# Lecture notes: a three-helix minibinder on a helix-and-loop site

Target, a cytoplasmic protein from Nitratidesulfovibrio (possibly one domain of it): MHKIVLYAIQGEVSCFVHVMLNALDMHARGWDVRVVVEGQAIKAVPVVAGSGHTMRPLFEKARDAGLFAGACKACASIQRVAEEVEATGLELIGDMGGHPAMGEWIERGYTVITM

Starting binder, a minibinder of 68 residues: QSLPERLSEKLQRESSDLSEENKRLFFAAMAELERFVEENPGTPEGEEGRSVLREQAFFFSVRMSMQQ

Folding the sequences together gives this model.
Amino acid sequence: MHKIVLYAIQGEVSCFVHVMLNALDMHARGWDVRVVVEGQAIKAVPVVAGSGHTMRPLFEKARDAGLFAGACKACASIQRVAEEVEATGLELIGDMGGHPAMGEWIERGYTVITM
Amino acid sequence: QSLPERLSEKLQRESSDLSEENKRLFFAAMAELERFVEENPGTPEGEEGRSVLREQAFFFSVRMSMQQ
Repeated sequence: MHKIVLYAIQGEVSCFVHVMLNALDMHARGWDVRVVVEGQAIKAVPVVAGSGHTMRPLFEKARDAGLFAGACKACASIQRVAEEVEATGLELIGDMGGHPAMGEWIERGYTVITM
Repeated sequence: QSLPERLSEKLQRESSDLSEENKRLFFAAMAELERFVEENPGTPEGEEGRSVLREQAFFFSVRMSMQQ
């Protein structure tokens, strides 16, 4: 059983789309896969989830499959998108001073991949 | 608003609902942007257009694959 956490960090929308594609692929393989969003990728969430964005169905598919563990609370606050991110259905998380610690995932047996 | 920006918005709308008419309009807008890029080599506007072409082609391919 593979246990993977994908950290979406890069701010380009296309990079965030690749994270979701891989999360759905890993999920379809029966792997335990989670997605954490932080860094500049925080801004991609409300963009992709926006009404009329062509990648919104992909986002909804990944979210409705329960693949998002959450989004960085501190990053969302700093970039002033916290309410917008929560409105998409993602939880704001930040057990490490407002940031979601990779070390917690490693201790739980996950391989961390950053994108 | 630059031509690449206007066409980016149009391409987004047309790829969000993949009717036969919208596919036709999508490809027409892609062709218009391709001509713009060819006519504006080595300019910031041309590079913006090239970036939009790549991104929208990728998004379109993802949407097409979801149609199965």

No laboratory data enter these notes: every structure and every binding outcome is a computed prediction. Whether any of these designs really binds is unknown.

## The site and the first parent

The target offers two kinds of surface. Its helices contribute Val13, Ser14, Val17, His18, Leu21, Met55, Pro57, Leu58 and Lys61, a largely nonpolar patch with a few polar groups. A loop contributes Gly52, His53 and Thr54, where backbone groups are open to hydrogen bonding.

The binder meets this site with two helices. On helix 1, Gln12, Ser15 and Ser16 hydrogen-bond around the target's Thr54, and Ser16 also reaches the backbone of Gly52. On helix 3, Phe58 covers the target's Ser14, Val17, His18 and Leu21. Phe59 sits against Val13, Val17, His53, Thr54 and Met55. Val62 touches Leu21 and Met55, and Met66 rests on Pro57 and Leu58. Arg63 joins the two surfaces, hydrogen-bonding to the backbone of Thr54 while lying against Thr54 and Met55.

Each design below mutates the parent, meaning the best design so far. A mutation is carried forward only if its design replaces the parent.

## The loop-facing edge and arginine 63

The first design carries serine 16 to tyrosine and phenylalanine 58 to leucine. Its predicted binding is about unchanged, so the parent stays. Ser16 had hydrogen-bonded to the backbones of the target's Gly52 and Thr54; Tyr16 instead lies against Gly52, His53 and Thr54. Leu58 keeps Ser14, Val17 and His18 but no longer reaches Leu21. Elsewhere, the binder's Val62 gains the target's Leu58, and Ser15 loses its backbone hydrogen bond to Thr54. Perhaps the new packing offsets the lost polar contacts.

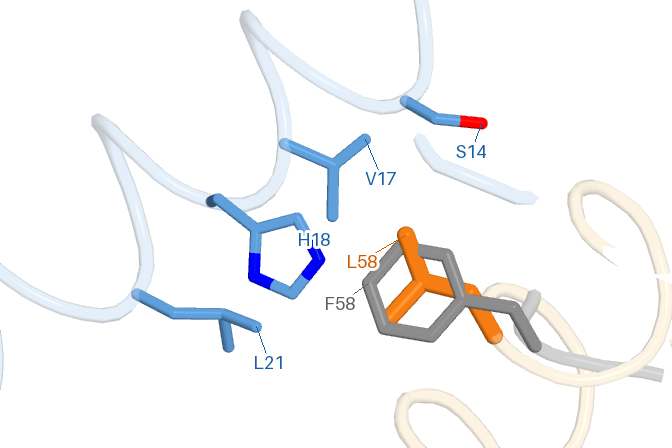
Close-up of phenylalanine 58 to leucine, with the old side chain in gray, the new one in orange, and the target's Ser14, Val17, His18 and Leu21 in blue. Each close-up shows one of several predicted models, with close polar atoms joined by dashes; a bond that most other predictions lack is treated as absent in the text.

The next design takes glutamine 12 to histidine and arginine 63 to leucine. It is inferior to the parent by the score and is set aside. His12 keeps a hydrogen bond to the Thr54 backbone and adds another to that residue, but packs only on His53. Leu63 touches the target's Thr54 and Pro57 and has no hydrogen bond to offer. The binder's Ser16 also loses Gly52, and Phe58 loses Leu21. A likely contributor is the lost polar end of arginine 63, though the two mutations are not separated.

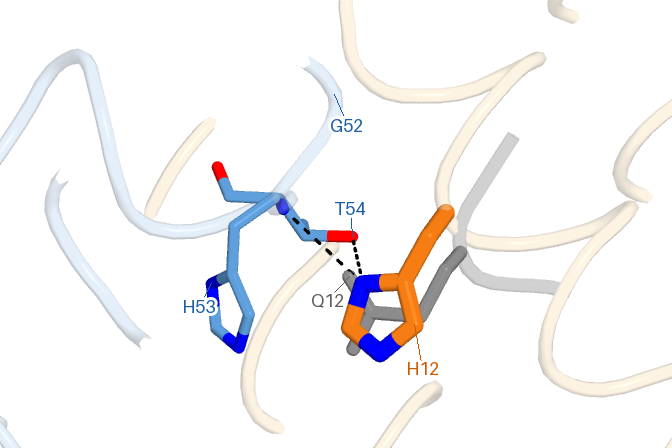
Close-up of glutamine 12 to histidine beside the target's Gly52, His53 and Thr54.

Alanine 29 to threonine is now paired with arginine 63 to alanine. This design underperforms the parent in silico, and the parent stays. Position 29, on helix 2, has no lasting contact with the target before or after. Ala63 keeps only slight contact with Thr54 and Met55, where Arg63 had packed on both and hydrogen-bonded to the Thr54 backbone. The small, nonpolar side chain cannot replace that bond, which probably accounts for part of the loss.

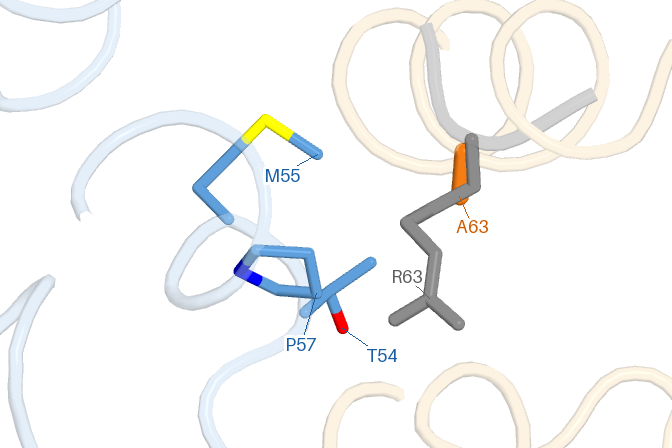
Close-up of arginine 63 to alanine beside the target's Thr54, Met55 and Pro57.

## The face of helix 3

Here glutamate 55 becomes methionine and valine 62 becomes leucine. The design is expected to hurt binding badly, and it is dropped. In the parent, Glu55 only grazes the target's Val13 and Ser14, while Val62 packs on Leu21 and Met55. The model settles on no reliable placement for the variant, so there are no new contacts to read. Leucine is nonpolar like valine, so loss of greasiness does not explain the result.

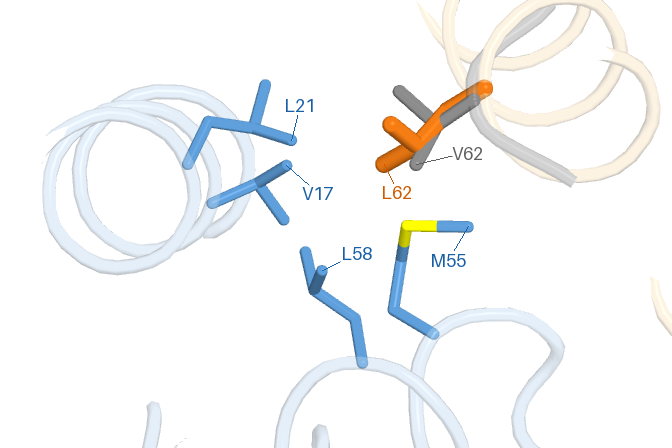
Close-up of valine 62 to leucine, laid onto the parent's pose, beside the target's Val17, Leu21, Met55 and Leu58.

Glutamine 12 to asparagine comes together with phenylalanine 58 to leucine. This design is superior by the score and becomes the new parent, carrying both mutations. Asn12 still packs on the target's His53, but its hydrogen bond to Thr54 now runs backbone to backbone. Leu58 again keeps Ser14, Val17 and His18 and gives up Leu21, while the binder's Val62 again gains the target's Leu58. Several contacts disappear: Ser15's backbone bond to Thr54, Ser16's bond to Gly52 and Arg63's packing on Thr54. The contact list does not explain the improvement.

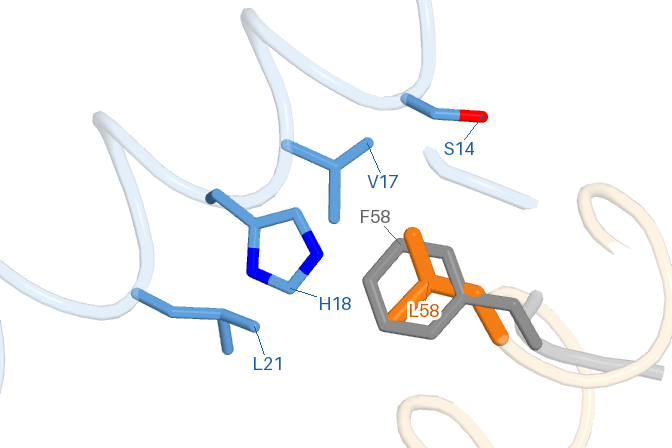
Close-up of phenylalanine 58 to leucine beside the target's Ser14, Val17, His18 and Leu21.

The following design has leucine 58 to methionine and arginine 63 to alanine. Predicted binding is greatly reduced, and the parent stays. Leu58 had packed on the target's Ser14, Val17 and His18, and Arg63 had hydrogen-bonded to Thr54 and packed on Met55. No dependable pose emerges for the pair. Losing arginine's polar reach may again contribute, but methionine 58 could be equally responsible.

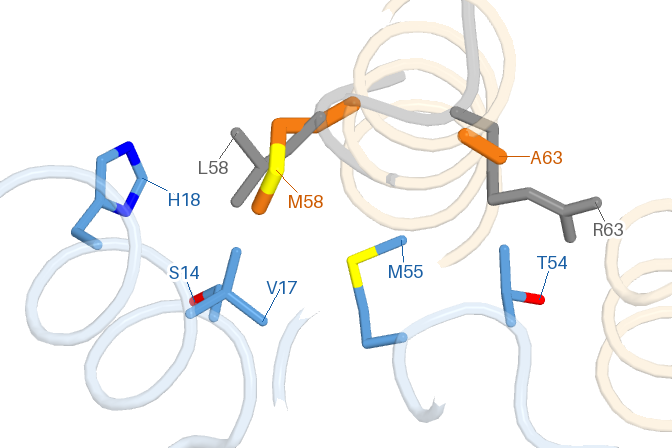
Close-up of leucine 58 to methionine and arginine 63 to alanine beside the target's Ser14, Val17, His18, Thr54 and Met55.

Leucine 11 to glutamate and phenylalanine 59 to aspartate are tried together. The result is far inferior by the score, and neither is kept. Leu11 had made only a glancing contact with Thr54, whereas Phe59 had packed on the target's Val13, Val17, Thr54 and Met55. The binding pose is not predicted with confidence. A plausible reason is that aspartate puts a negative charge where an aromatic ring had met nonpolar side chains.

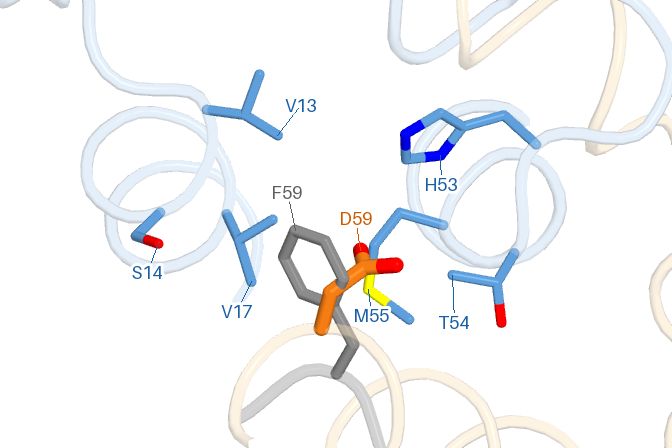
Close-up of phenylalanine 59 to aspartate, laid onto the parent's pose, beside the target's Val13, Ser14, Val17, His53, Thr54 and Met55.

## Both sides of the contact

This design joins glutamate 14 to tyrosine on helix 1 with valine 62 to isoleucine on helix 3. It outperforms the parent in silico and takes its place with both mutations. Glu14 had a backbone-to-backbone hydrogen bond with the target's Gly52 and packed on Gly52, His53 and Pro57; Tyr14 has no lasting contact. Ile62 keeps all of valine's neighbors: Leu21, Met55 and the target's Leu58. Meanwhile the Asn12 side chain now hydrogen-bonds to the backbones of Gly52 and Thr54 and packs on Thr54, replacing its backbone-to-backbone bond. The binder's Leu58 loses Val17. The new asparagine bonds may help, but the credit cannot be divided.

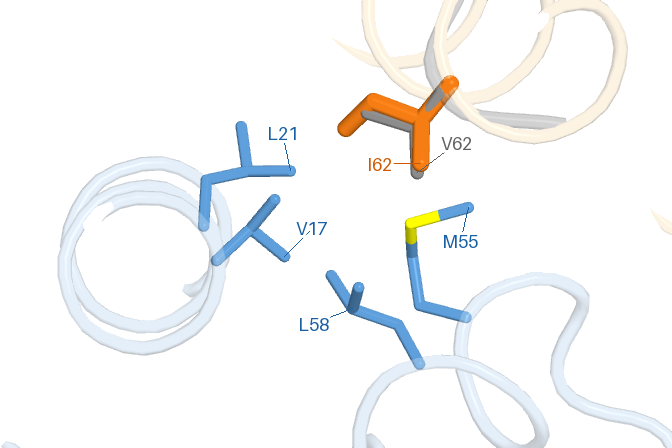
Close-up of valine 62 to isoleucine beside the target's Val17, Leu21, Met55 and Leu58.

## The center of helix 3

Phenylalanine 59 to alanine meets arginine 63 to tyrosine. The design is predicted to be much weaker, and the parent remains. Phe59 had covered the target's Val13, His53, Thr54 and Met55; Arg63 had bonded to the Thr54 backbone and packed on Met55. The variant has no trustworthy pose. Alanine is far smaller than phenylalanine, so lost packing is a reasonable suspicion.

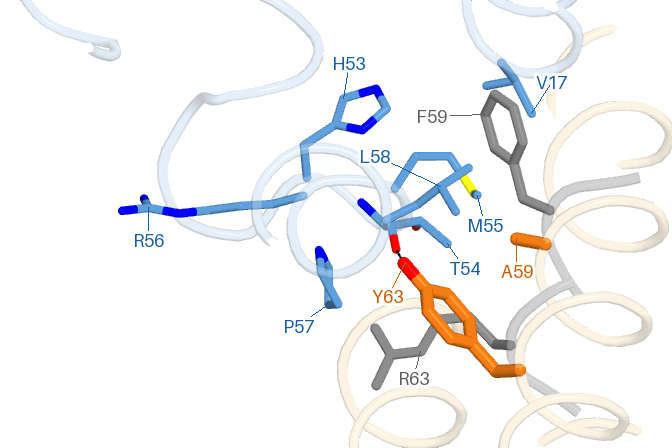
Close-up of phenylalanine 59 to alanine and arginine 63 to tyrosine beside the target's Val17, His53, Thr54, Met55, Arg56, Pro57 and Leu58.

Another pair is phenylalanine 59 to glycine and isoleucine 62 to leucine. It falls far below the parent by the score and is not carried on. Glycine has no side chain with which to cover Val13, His53, Thr54 and Met55, which probably matters. Ile62 had packed on the target's Leu21, Met55 and Leu58, but the model gives no firm replacement contacts for either position.

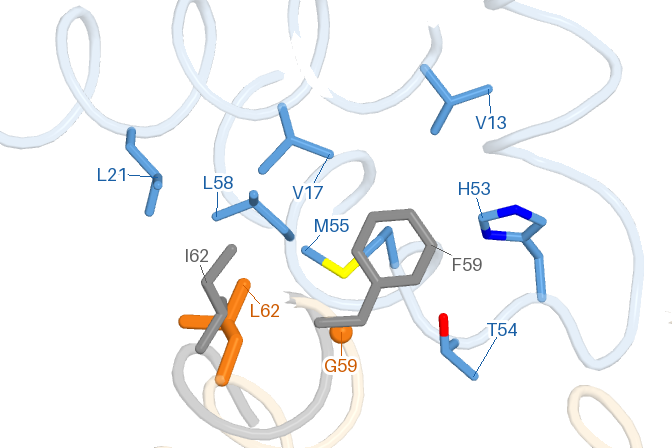
Close-up of isoleucine 62 to leucine and phenylalanine 59 to glycine beside the target's Val13, Val17, Leu21, His53, Thr54, Met55 and Leu58.

Serine 15 to glycine accompanies phenylalanine 59 to tyrosine. Predicted binding drops sharply, and the parent stays. This time the contacts can be read. Gly15 bonds to Thr54 through its backbone, replacing serine's hydrogen bond. Tyr59 bonds to the Ser14 backbone and packs on Ser14, Val17, Thr54 and Met55, but leaves Val13 and His53. Asn12 loses its bond to Gly52 and its packing on Thr54, while Arg63 gains Pro57. The binder's Glu55 also lies near the target's Glu12, a pairing of like charges. These mixed changes do not clearly explain so large a loss.

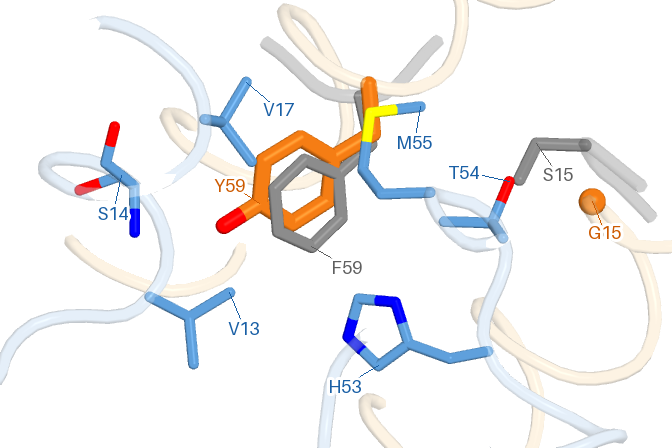
Close-up of phenylalanine 59 to tyrosine and serine 15 to glycine beside the target's Val13, Ser14, Val17, His53, Thr54 and Met55.

Next come leucine 58 to phenylalanine and phenylalanine 59 to methionine. The design is strongly inferior in silico, and the parent is retained. Leu58 had packed on the target's Ser14 and His18, and Phe59 on Val13, His53, Thr54 and Met55. No reliable pose is available. Phenylalanine 58 was present in the starting binder, so the loss of the aromatic ring at 59 is a reasonable suspect, though not an isolated one.

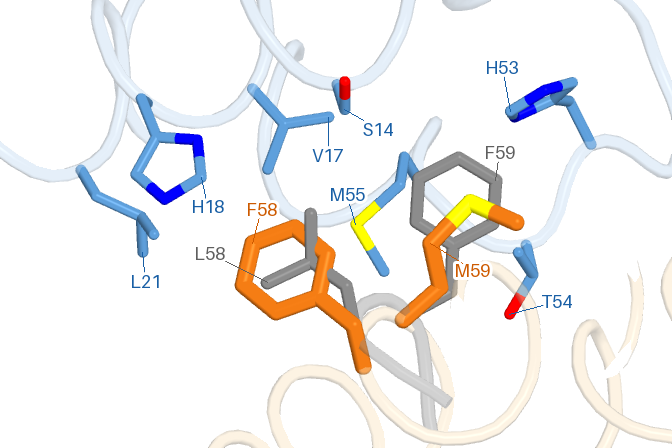
Close-up of phenylalanine 59 to methionine and leucine 58 to phenylalanine beside the target's Ser14, Val17, His18, Leu21, His53, Thr54 and Met55.

Leucine 58 to aspartate is combined with isoleucine 62 to leucine. The score puts this design far behind the parent, which stays. Asp58 gains a hydrogen bond to the target's His18 and still packs on it, but loses Ser14. Leu62 retains Leu21 and Met55 but loses the target's Leu58, as does the binder's Met66. Asn12 also gives up Gly52 and its packing on Thr54. A charged group replacing a nonpolar one may cost more than the histidine bond returns.

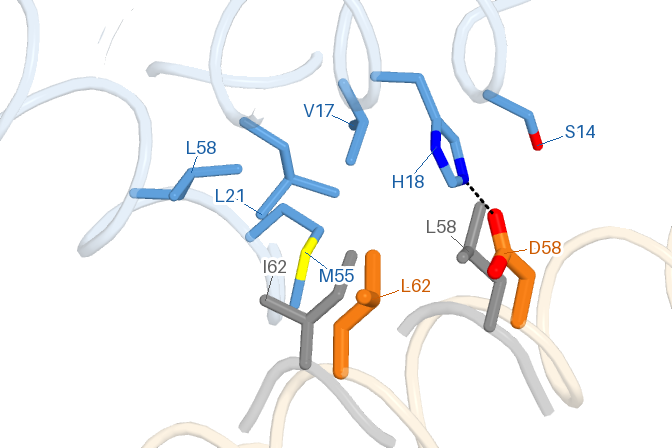
Close-up of isoleucine 62 to leucine and leucine 58 to aspartate beside the target's Ser14, Val17, His18, Leu21, Met55 and Leu58.

Glutamate 55 to phenylalanine is tested with phenylalanine 59 to methionine. Binding is expected to suffer severely, so neither mutation is kept. Glu55 had barely met the target's Val13 and Ser14, while Phe59 had its usual broad packing. The model again finds no firm pose, and the contacts cannot say which mutation matters more.

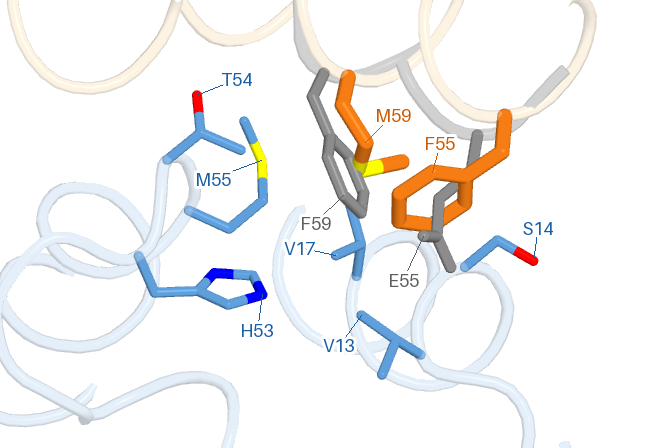
Close-up of phenylalanine 59 to methionine and glutamate 55 to phenylalanine beside the target's Val13, Ser14, Val17, His53, Thr54 and Met55.

## Position 62 and the polar rim

Glutamine 56 to histidine appears alongside isoleucine 62 to valine. Predicted binding is improved, and this design becomes the parent with both mutations. Position 56 has no steady contact with the target in either form. Val62 keeps isoleucine's three neighbors, Leu21, Met55 and the target's Leu58, and the binder's Leu58 regains Val17. That recovered nonpolar contact may help, but the source of the gain is not isolated.

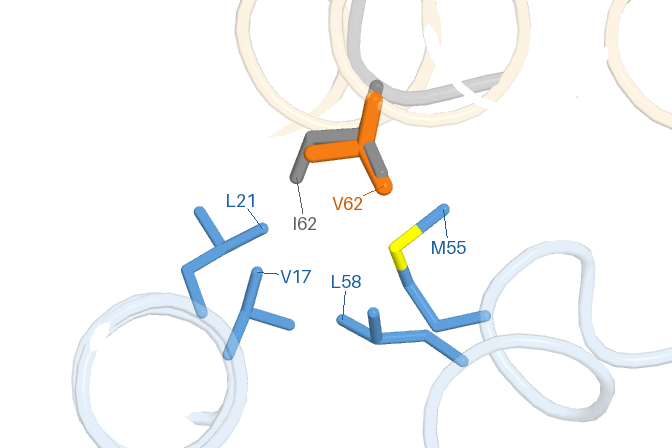
Close-up of isoleucine 62 to valine beside the target's Val17, Leu21, Met55 and Leu58.

Serine 16 to phenylalanine is joined by arginine 63 to lysine. The design is inferior by the score, and the parent stands. Ser16 had hydrogen-bonded to Thr54 and packed on it; Phe16 packs on Gly52 and His53 instead. Lys63 keeps Met55 but loses Pro57 and the hydrogen bond to the Thr54 backbone. Lysine retains the positive charge, so charge alone does not appear to satisfy this position.

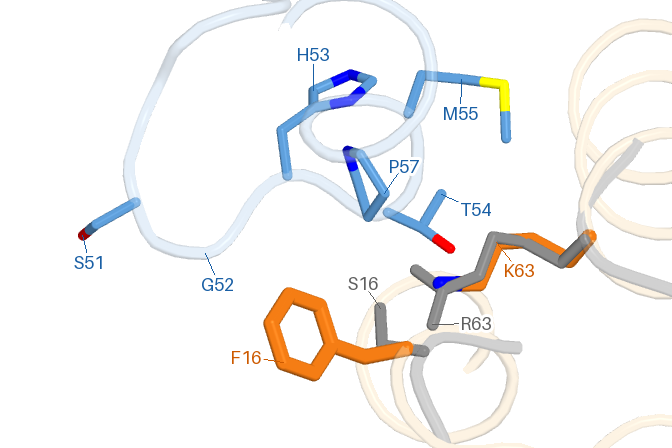
Close-up of serine 16 to phenylalanine and arginine 63 to lysine beside the target's Ser51, Gly52, His53, Thr54, Met55 and Pro57.

## The final complex

The best design overall is the current parent, far superior to the starting binder by the score and with a confidently predicted interface. It differs from the start by asparagine 12, tyrosine 14, histidine 56 and leucine 58; position 62 is valine again.

Final binder: QSLPERLSEKLNRYSSDLSEENKRLFFAAMAELERFVEENPGTPEGEEGRSVLREHALFFSVRMSMQQ

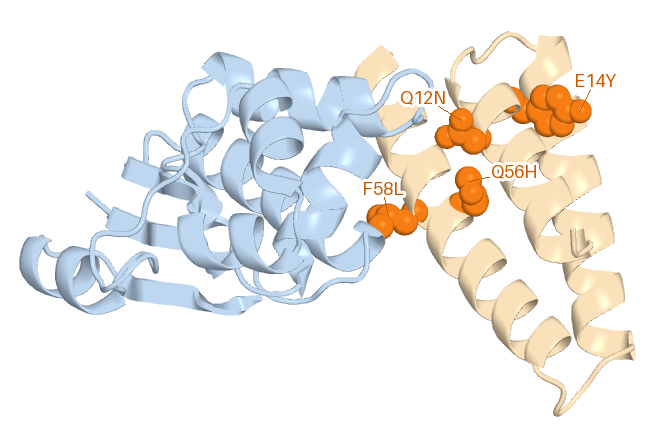
The whole final complex, with the target in pale blue, the binder in pale orange, and the side chains that differ from the start as orange spheres.

## What this target wants from a binder

The predictions favor a nonpolar core on helix 3 with a polar rim beside the target's loop. Phenylalanine 59 is the clearest preference: aspartate, alanine, glycine, tyrosine and methionine all accompany large predicted losses, though always with a second mutation. Neither bulk, greasiness nor an aromatic ring alone seems to suffice.

At position 58, leucine suits the patch around Ser14, Val17 and His18. Phenylalanine served in the starting binder, while methionine and aspartate appear only in much weaker designs. At 62, valine and isoleucine both occur in improved designs; leucine is best avoided, although it was never tested alone.

Arginine 63 is worth keeping for its hydrogen bond to Thr54 and its packing on Met55. Leucine, alanine, tyrosine and lysine all appear in weaker designs, again with partners. On helix 1, small polar side chains at 12, 15 and 16 suit the loop at Gly52 and Thr54, with asparagine favored at 12. An aromatic residue at 16 brings no clear benefit.

Glutamate 55 deserves caution: both nonpolar replacements coincide with large losses, for reasons the contacts leave open. Tyrosine 14 and histidine 56 belong to improved designs without touching the target steadily, so their share of the gain remains uncertain.